The target is an acyl-CoA thioesterase from Actinomycetota.

Target sequence: MTDVDLTDPGGYRHWVAETVRFSDTDMVGHVNNVAFAAYVETGRVAYGMALASEAFDAGTRLNVVLRRLELDFVAEAHYPARLRVGSRLLRLGRTSYTIGTGVFADDRCLATSVGVLVVVGPDGPMPIGGRAREVMTAALP

Starting nanobody, numbered sequentially along the chain: DVQLQASGGGSVQAGGSLRLSCVASQNIFNFLFVGWYRQVPGSQRERVALILNDKLIYAGSVEGRFTISRDNAKNSIYLQMNNLKPEDSAVYYCRAFRNQAYWGQGTQVTVSS

Computed backbone of the complex, before any changes:
């Protein structure tokens, strides 16, 4: 498998904007590490919804849980700042999928993330199949 | 803020071909997906073909007969429709998604027996 460089802004086709809030910073003015998890979540959720819009009929509700979140802190951010959060699909399993995320100020990477999500039905983890699997397979590298 | 202009529709006899074009007002290389949809009156729009991460997805009813493509230099999306059938008659819409969905105005395709 080819390694994916999440620090490269050119590797993403889905982007959302984020804004650093003053309350995100510590006493020395650096954005605290927990805030990056929130920025990552903004991008990850929006990306999941964009894929779902092609994978399922309108009005379908998915129950998806985050099983694992890895964050890599690359550079510090300060208030004020405008950020953009890129997301992409890295892996598709039977009931799970993996989203890679990058947090950027312009082209400068501040953090990357890998999140593993599980689709959950009434009886626990649920296979990803049919149209959803076709769409998500096309989203893979 | 992104505008899509679809064209290339028309009338053709069954077995014939048409090529639809959709020109975007902005660069399309940033779009998560681009595609073609169609609608007959009284029905919901249905997906015909989609490009996502350079992968192609077709509806089963058109697979092998239709080909979607894009030309990033021309900000254009195409649908080559071969071996057309009367059931392919519909208004065809292009769609693109960046941060939200954008729709083109439709172009009518009519296939007669």
């Amino acid at each position: 498998m080819t390694d994916v460089d999440l620090t490269d802004p050119g590797g993403y086709r889905h982007w959302v904007a984020e804004t650093v809030r003053f309350s995100d910073t510590d006493m020395v003015g650096h954005v605290n590490n927990v805030a990056f998890a929130a920025y990552v979540e903004t991008g990850r959720v929006a990306y999941g919804m964009a894929l779902a819009s092609e994978a399922f009929d309108a009005g379908t509700r998915l129950n998806v849980v985050l099983r694992r979140l890895e964050l890599d802190f690359v550079a510090e951010a300060h208030y004020p700042a405008r950020l953009r959060v890129g997301s992409r699909l890295l892996r598709l399993g039977r009931t799970s999928y993996t989203i890679g995320t990058g947090v950027f100020a312009d082209d400068r990477c501040l953090a990357t993330s890998v999140g593993v999500l599980v689709v959950v039905g009434p009886d626990g983890p649920m296979p990803i199949g049919g149209r959803a699997r076709e769409v998500m397979t096309a989203a893979l590298p | 803020d992104v505008q899509l202009q679809a064209s290339g529709g028309g009338s053709v006899q069954a077995g014939g071909s048409l090529r639809l074009s959709c020109v975007a007002s902005q660069n399309i290389f940033n779009f998560l997906f681009v595609g073609w949809y169609r609608q007959v009156p009284g029905s919901q729009r249905e997906r015909v073909a989609l490009i996502l991460n350079d992968k192609l997805i077709y509806a089963g009813s058109v697979e092998g007969r239709f080909t979607i493509s894009r030309d990033n230099a021309k900000n254009s999306i195409y649908l080559q429709m071969n071996n057309l059938k009367p059931e392919d008659s519909a208004v065809y819409y292009c769609r693109a998604f960046r941060n939200q969905a954008y729709w083109g105005q439709g172009t009518q395709v009519t296939v007669s027996s």

Every structure and outcome here is a computed prediction, and none comes from a binding measurement.

## Variant 1: positions 53 and 98

With methionine in place of Asn53 and leucine in place of Arg98 in the binder, predicted affinity falls. In CDR2, Asn53 hydrogen-bonds to the backbone of target Ala139, which a methionine side chain is poorly equipped to do. Arg98, in CDR3, only grazes target His14. The lost bond is a plausible cause, but the variant cannot be placed reliably, so its contacts are unknown. The starting design remains the baseline.

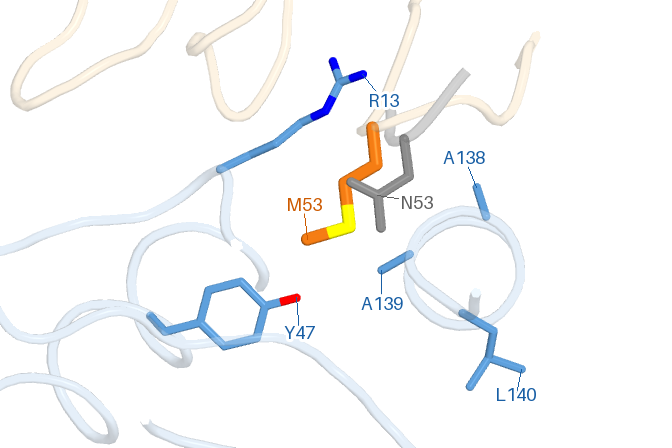
Methionine in place of Asn53, overlaid on the baseline pose near target Arg13 and Ala139, with the old side chain gray, the new one orange and target residues blue. Dashes in these pictures mark polar contacts in a single prediction; the text counts only contacts that most of the models share.

## Variant 2: positions 55 and 97

Methionine in place of Lys55 and tryptophan in place of Phe97 make predicted affinity fall. In the baseline, CDR2's Lys55 rests on target Ala138 and CDR3's Phe97 on target Ala50, both helix residues. One swap removes a charge and the other enlarges a ring, but no dependable pose shows which matters. Neither is kept.

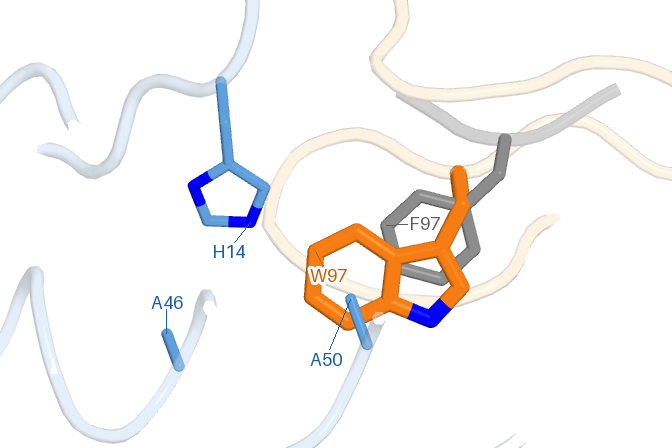
Tryptophan in place of Phe97, beside target His14, Ala46 and Ala50.

## Variant 3: positions 31 and 57

The binder takes leucine in place of Phe31 and leucine in place of Ile57, and predicted affinity falls. Phe31, in CDR1, just brushes target Arg13, while Ile57, in CDR2, lies against target Glu134, Val135 and Ala138. Both positions stay hydrophobic and the new pose is uncertain, so the contacts leave the loss unexplained. The baseline stands.

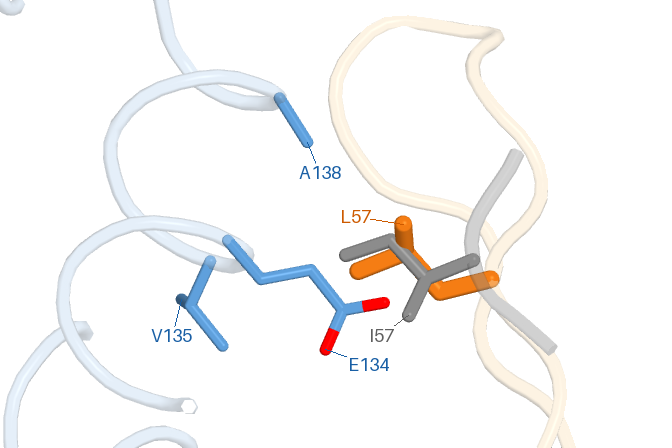
Leucine in place of Ile57, with target Glu134, Val135 and Ala138.

## Variant 4: positions 52 and 57

Alanine in place of Leu52 and leucine in place of Ile57 leave predicted affinity about the same. Both CDR2 positions still touch target Ala138, but the smaller Ala52 gives up target Ala139, and Leu57 gives up target Val135. Elsewhere, binder Phe33 reaches that valine, binder Arg47 forms a salt bridge with target Glu134, and binder Asn53 hydrogen-bonds to target Arg13. These gains may offset the lost packing. The swaps are not carried forward.

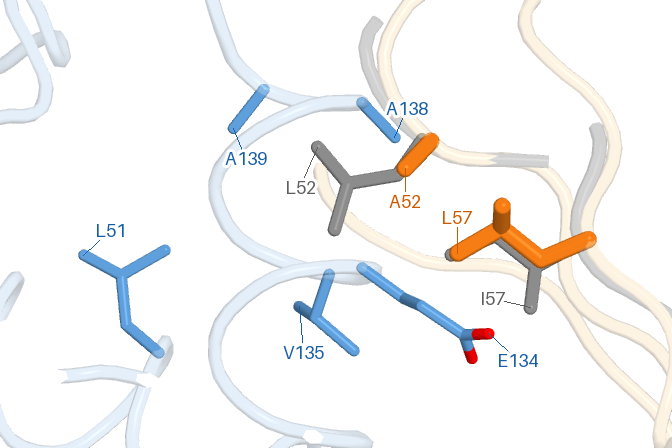
Alanine in place of Leu52 and leucine in place of Ile57, near target Glu134, Val135, Ala138 and Ala139.

## Variant 5: positions 55 and 97

With arginine in place of Lys55 and tyrosine in place of Phe97, predicted affinity rises. Arg55 keeps the packing against target Ala138 and adds hydrogen bonds to the backbone of target Thr137, Ala138, Leu140 and Pro141. Its broad guanidinium group suits the carbonyls exposed where a helix ends.

Tyr97 still rests on target Ala50 and, carrying an added hydroxyl, now hydrogen-bonds to target His14 and packs against it. Either swap could account for the gain, and both enter the baseline.

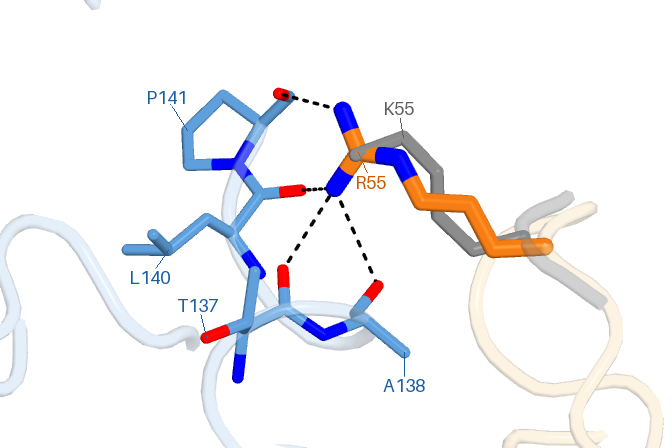
Arginine in place of Lys55, with target Thr137, Ala138, Leu140 and Pro141.

## Variant 6: positions 50 and 53

Lysine in place of Leu50 and valine in place of Asn53 bring a steep fall in predicted affinity. Framework Leu50 lies against target Glu54. Lysine might seem a natural partner, but binder Arg47 and Arg95 already pair with that acid, so more positive charge may crowd it. Valine also lacks the amide that Asn53 offers the target backbone. No reliable pose tests either idea, and both swaps are dropped.

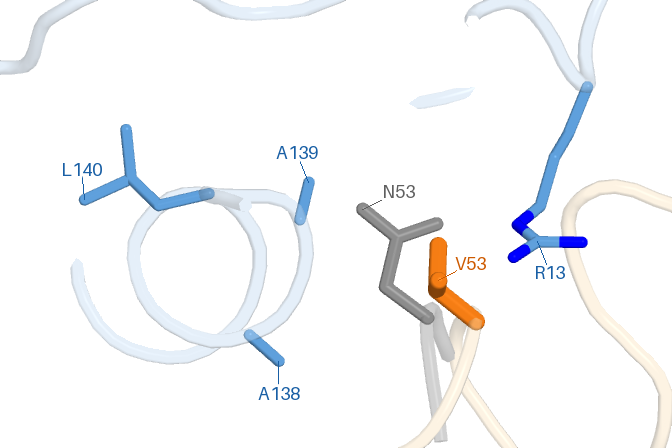
Valine in place of Asn53, near target Arg13 and Ala139.

## Variant 7: positions 32 and 55

Given serine in place of Leu32 and glycine in place of Arg55, predicted affinity falls sharply. CDR1's Leu32 sits against the rings of target His14 and Tyr47, which a small polar serine would cover poorly. Glycine removes the side chain that bonds to the end of the target chain. Both losses could contribute, though the binding mode is unresolved. The baseline is unchanged.

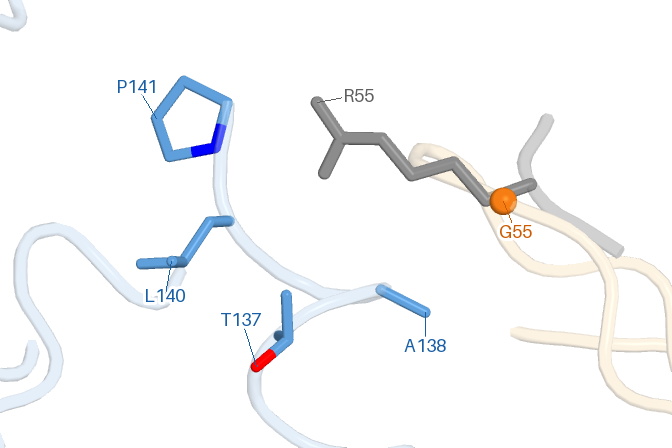
Glycine in place of Arg55, overlaid on the baseline pose by target Thr137, Ala138, Leu140 and Pro141.

## Variant 8: positions 31 and 53

This variant has leucine in place of Phe31 and histidine in place of Asn53, and predicted affinity falls far below the baseline. Phe31 has only marginal contact with target Arg13. Histidine can hydrogen-bond, but its ring may not meet the backbone of target Ala139 as asparagine does. The modelled complex is too uncertain to confirm this, and the pair is discarded.

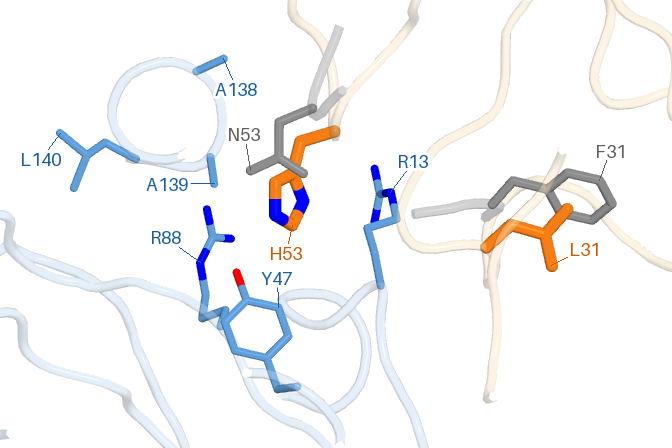
Histidine in place of Asn53 and leucine in place of Phe31, with target Arg13, Tyr47, Arg88 and Ala139.

## Variant 9: positions 32 and 55

Valine in place of Leu32 and lysine in place of Arg55 produce a large fall in predicted affinity. Valine may be too short to reach target His14 and Tyr47. Lysine keeps the charge, but in the starting design it lacks arginine's bonds to the target backbone. Reach and shape therefore seem to matter, although no trustworthy pose emerges. Leu32 and Arg55 stay.

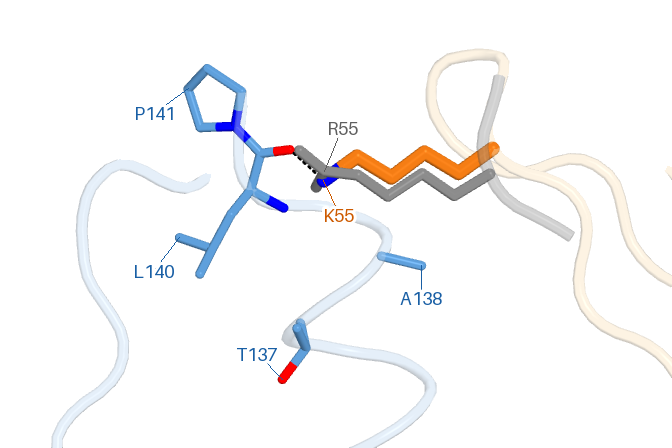
Lysine in place of Arg55, beside target Thr137, Ala138, Leu140 and Pro141.

## Variant 10: positions 52 and 57

With phenylalanine in place of Leu52 and threonine in place of Ile57, predicted affinity falls heavily. The old side chains cover a largely nonpolar face of the target's last helix, including Val135, Ala138 and Ala139. A rigid ring may fit it poorly, and threonine offers less hydrophobic surface. The new contacts cannot be assigned, and the baseline holds.

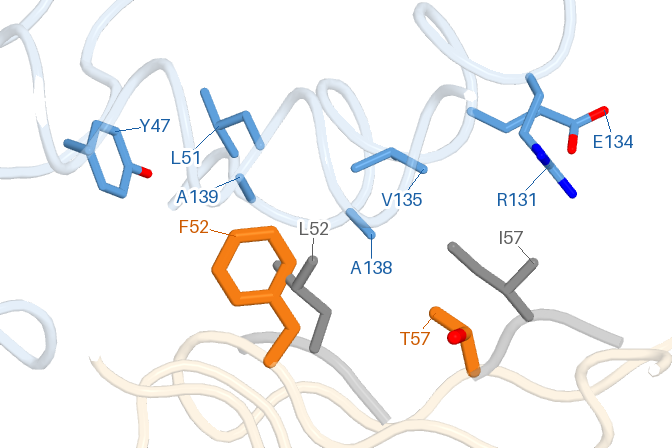
Phenylalanine in place of Leu52 and threonine in place of Ile57, near target Val135, Ala138 and Ala139.

## Variant 11: positions 30 and 53

Tryptophan goes in place of Asn30 and aspartate in place of Asn53, and predicted affinity falls steeply. Asn30, in CDR1, only skims target Arg13, and tryptophan adds considerable bulk there. Aspartate keeps asparagine's shape, but its side chain cannot donate a hydrogen bond to the carbonyl of target Ala139. Without a credible pose, either remains a possible cause. Neither swap is retained.

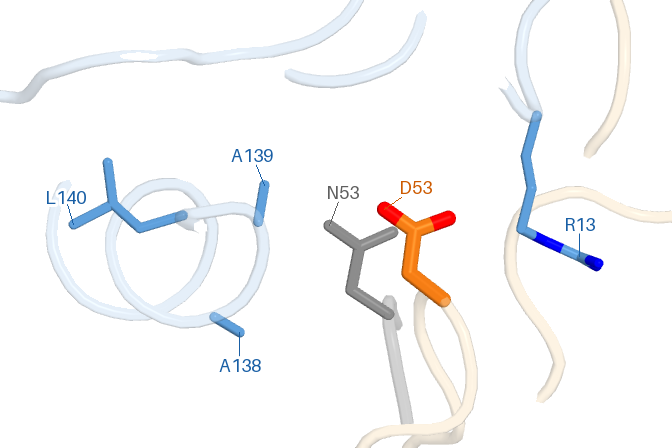
Aspartate in place of Asn53, with target Arg13 and Ala139.

## Variant 12: positions 55 and 97

For glycine in place of Arg55 and arginine in place of Tyr97, predicted affinity falls by a wide margin. Glycine cannot reproduce Arg55's bonds to the target backbone, and a flexible, charged side chain replaces the ring lying on target His14 and Ala50. Both patches probably suffer, though the binder's placement is doubtful. The variant is set aside.

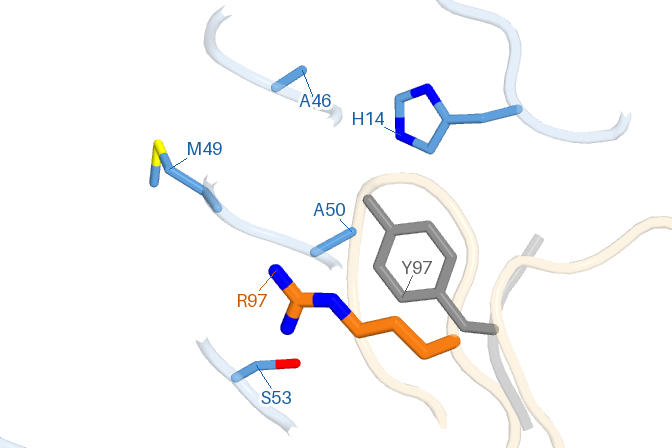
Arginine in place of Tyr97, overlaid on the baseline pose near target His14 and Ala50.

## Variant 13: positions 30 and 57

Lysine in place of Asn30 and leucine in place of Ile57 make predicted affinity rise. Lys30 stays peripheral, brushing target Gly10 as well as Arg13, and Leu57 touches the same helix residues as isoleucine. Elsewhere, binder Phe29 gains a backbone hydrogen bond to target Arg13 and binder Tyr37 settles against target Glu54, while binder Tyr97 loses its hold on target His14.

The contacts do not clearly explain the gain. Leu57 also appears in variants 3 and 4 without improvement, which hints at Lys30 but does not isolate it. Both swaps join the baseline.

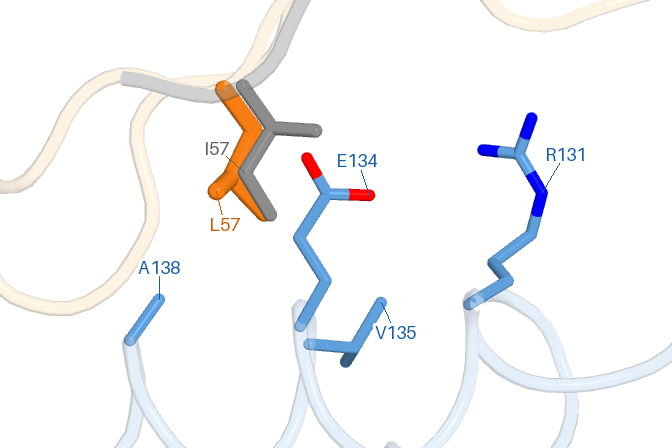
Leucine in place of Ile57, with target Arg131, Glu134, Val135 and Ala138.

## Variant 14: positions 99 and 100

With glycine in place of Asn99 and serine in place of Gln100, predicted affinity rises sharply. These CDR3 positions do little directly: Asn99 grazes target Trp15, Gly99 grazes target His14 too, and position 100 has no steady contact before or after.

The gains appear at target Arg13. Binder Leu32 now packs against it and bonds to it backbone to backbone, and binder Asn53 adds a backbone hydrogen bond. A smaller, more flexible CDR3 may let the binder seat more closely. This variant becomes the baseline.

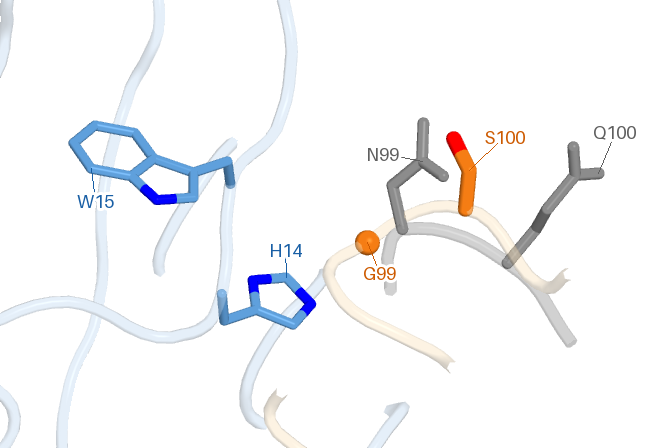
Glycine in place of Asn99 and serine in place of Gln100, near target His14 and Trp15.

## Variant 15: positions 33 and 53

Leucine in place of Phe33 and phenylalanine in place of Asn53 give a large fall in predicted affinity. CDR1's Phe33 spans target Ala50, Leu51 and Glu54, a surface leucine may cover less fully. Asn53 sits against target Arg13 and Ala139, where phenylalanine adds bulk and offers no side-chain hydrogen bond. The variant has no dependable pose to separate these effects and is not kept.

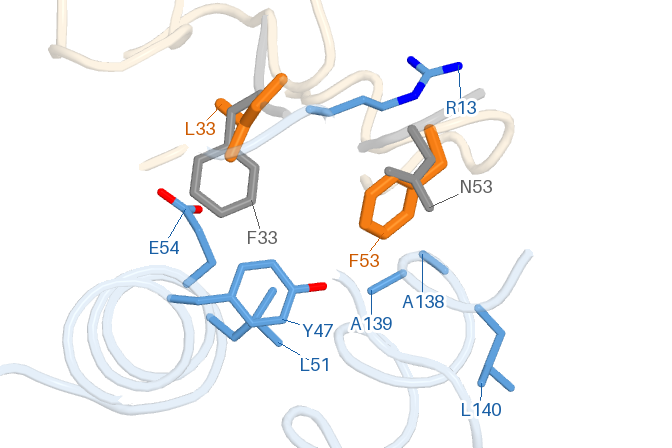
Phenylalanine in place of Asn53 and leucine in place of Phe33, overlaid on the baseline pose with target Arg13, Leu51, Glu54 and Ala139.

## Variant 16: positions 30 and 99

Asparagine returns in place of Lys30 and in place of Gly99, and predicted affinity falls steeply. Both positions remain at the fringe of the interface. However, binder Leu32 loses its backbone bond and packing with target Arg13, and binder Phe33 leaves target Ala50. This suggests that Lys30, Gly99 or both help seat CDR1, and that Ser100, still present, is not enough. The baseline keeps both.

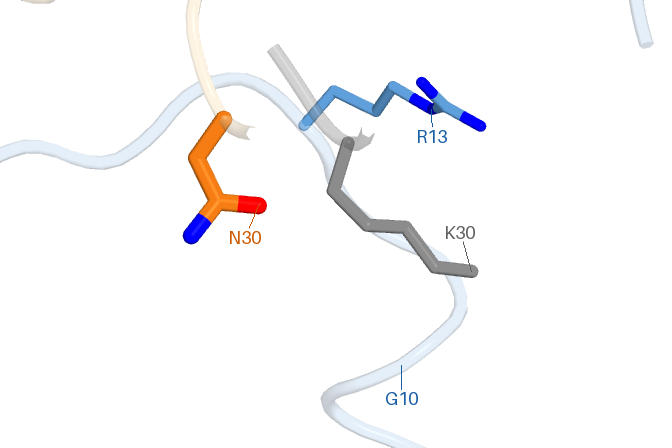
Asparagine in place of Lys30, beside target Gly10 and Arg13.

## Variant 17: positions 57 and 97

With tyrosine in place of Leu57 and phenylalanine in place of Tyr97, predicted affinity falls sharply. Leu57 fits against target Val135 and Ala138, where tyrosine may be too large. In the current baseline Tyr97 again hydrogen-bonds to target His14, and phenylalanine lacks the hydroxyl for this. The new arrangement is uncertain, and neither swap goes forward.

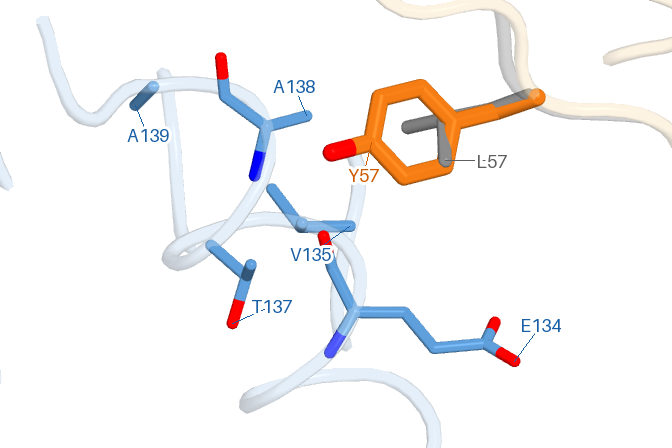
Tyrosine in place of Leu57, overlaid on the baseline pose near target Glu134, Val135 and Ala138.

## Variant 18: positions 52 and 99

The binder takes tryptophan in place of Leu52 and histidine in place of Gly99, and predicted affinity falls heavily. Trp52 keeps leucine's contacts with target Val135, Ala138 and Ala139 and adds target Leu51 and Glu54, while binder Arg47 comes against target Arg131. His99 loses glycine's light touch on target His14 and Trp15.

Binder Phe29 and Leu32 both lose their backbone bonds to target Arg13. Bulk at either swapped position may shift CDR1, costing more than the added packing returns. The baseline stays.

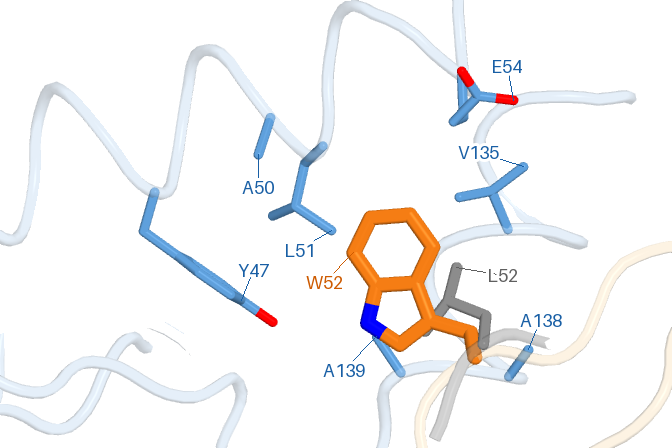
Tryptophan in place of Leu52, among target Leu51, Glu54, Val135, Ala138 and Ala139.

## What the predictions favor

The best design is variant 14, with predicted affinity far above the start and a confidently modelled interface. It carries Arg55 and Tyr97 from variant 5, Lys30 and Leu57 from variant 13, and its own Gly99 and Ser100.

Final sequence: DVQLQASGGGSVQAGGSLRLSCVASQNIFKFLFVGWYRQVPGSQRERVALILNDRLLYAGSVEGRFTISRDNAKNSIYLQMNNLKPEDSAVYYCRAYRGSAYWGQGTQVTVSS

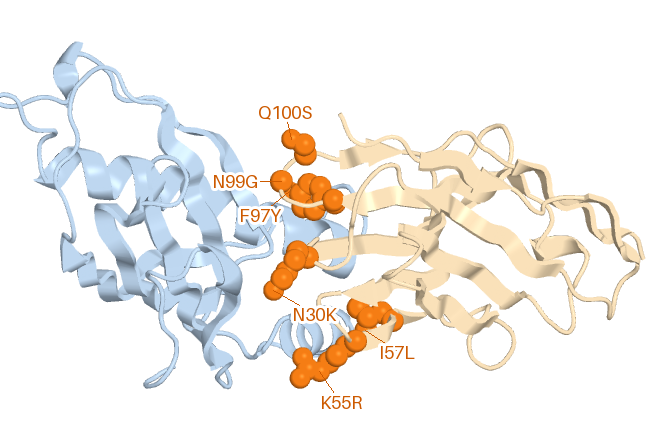
The whole final complex, with the target pale blue, the binder pale orange and the side chains that differ from the start as orange spheres.

Because the swaps come in pairs, preferences at single positions are inferences. Along the target's last helix, the predictions favor medium-sized aliphatic side chains at binder positions 52 and 57, covering target Val135, Ala138 and Ala139. Where that helix ends, they favor hydrogen-bond donors for the target backbone: asparagine at binder position 53 and arginine at 55.

In the middle of the site, binder Leu32 and Phe33 provide hydrophobic cover for target Tyr47, Ala50 and Leu51, and binder Tyr97 offers a ring and a hydroxyl to target His14. Target Glu54 is held by binder Tyr37, Arg47 and Arg95, none of which is varied. Along target Arg13 to Trp15, the models favor backbone hydrogen bonds from binder Phe29, Leu32, Asn53 and Arg98, beside a salt bridge from binder Asp54. That close fit goes with lysine at binder position 30 and glycine at 99, although neither makes much contact.

The predictions argue against replacing binder Asn53 or Arg55, shrinking Leu32, or putting aromatic rings at 52 or 57, since every variant that does so has lower predicted affinity. They also disfavor extra packing that comes at the expense of the backbone bonds to target Arg13.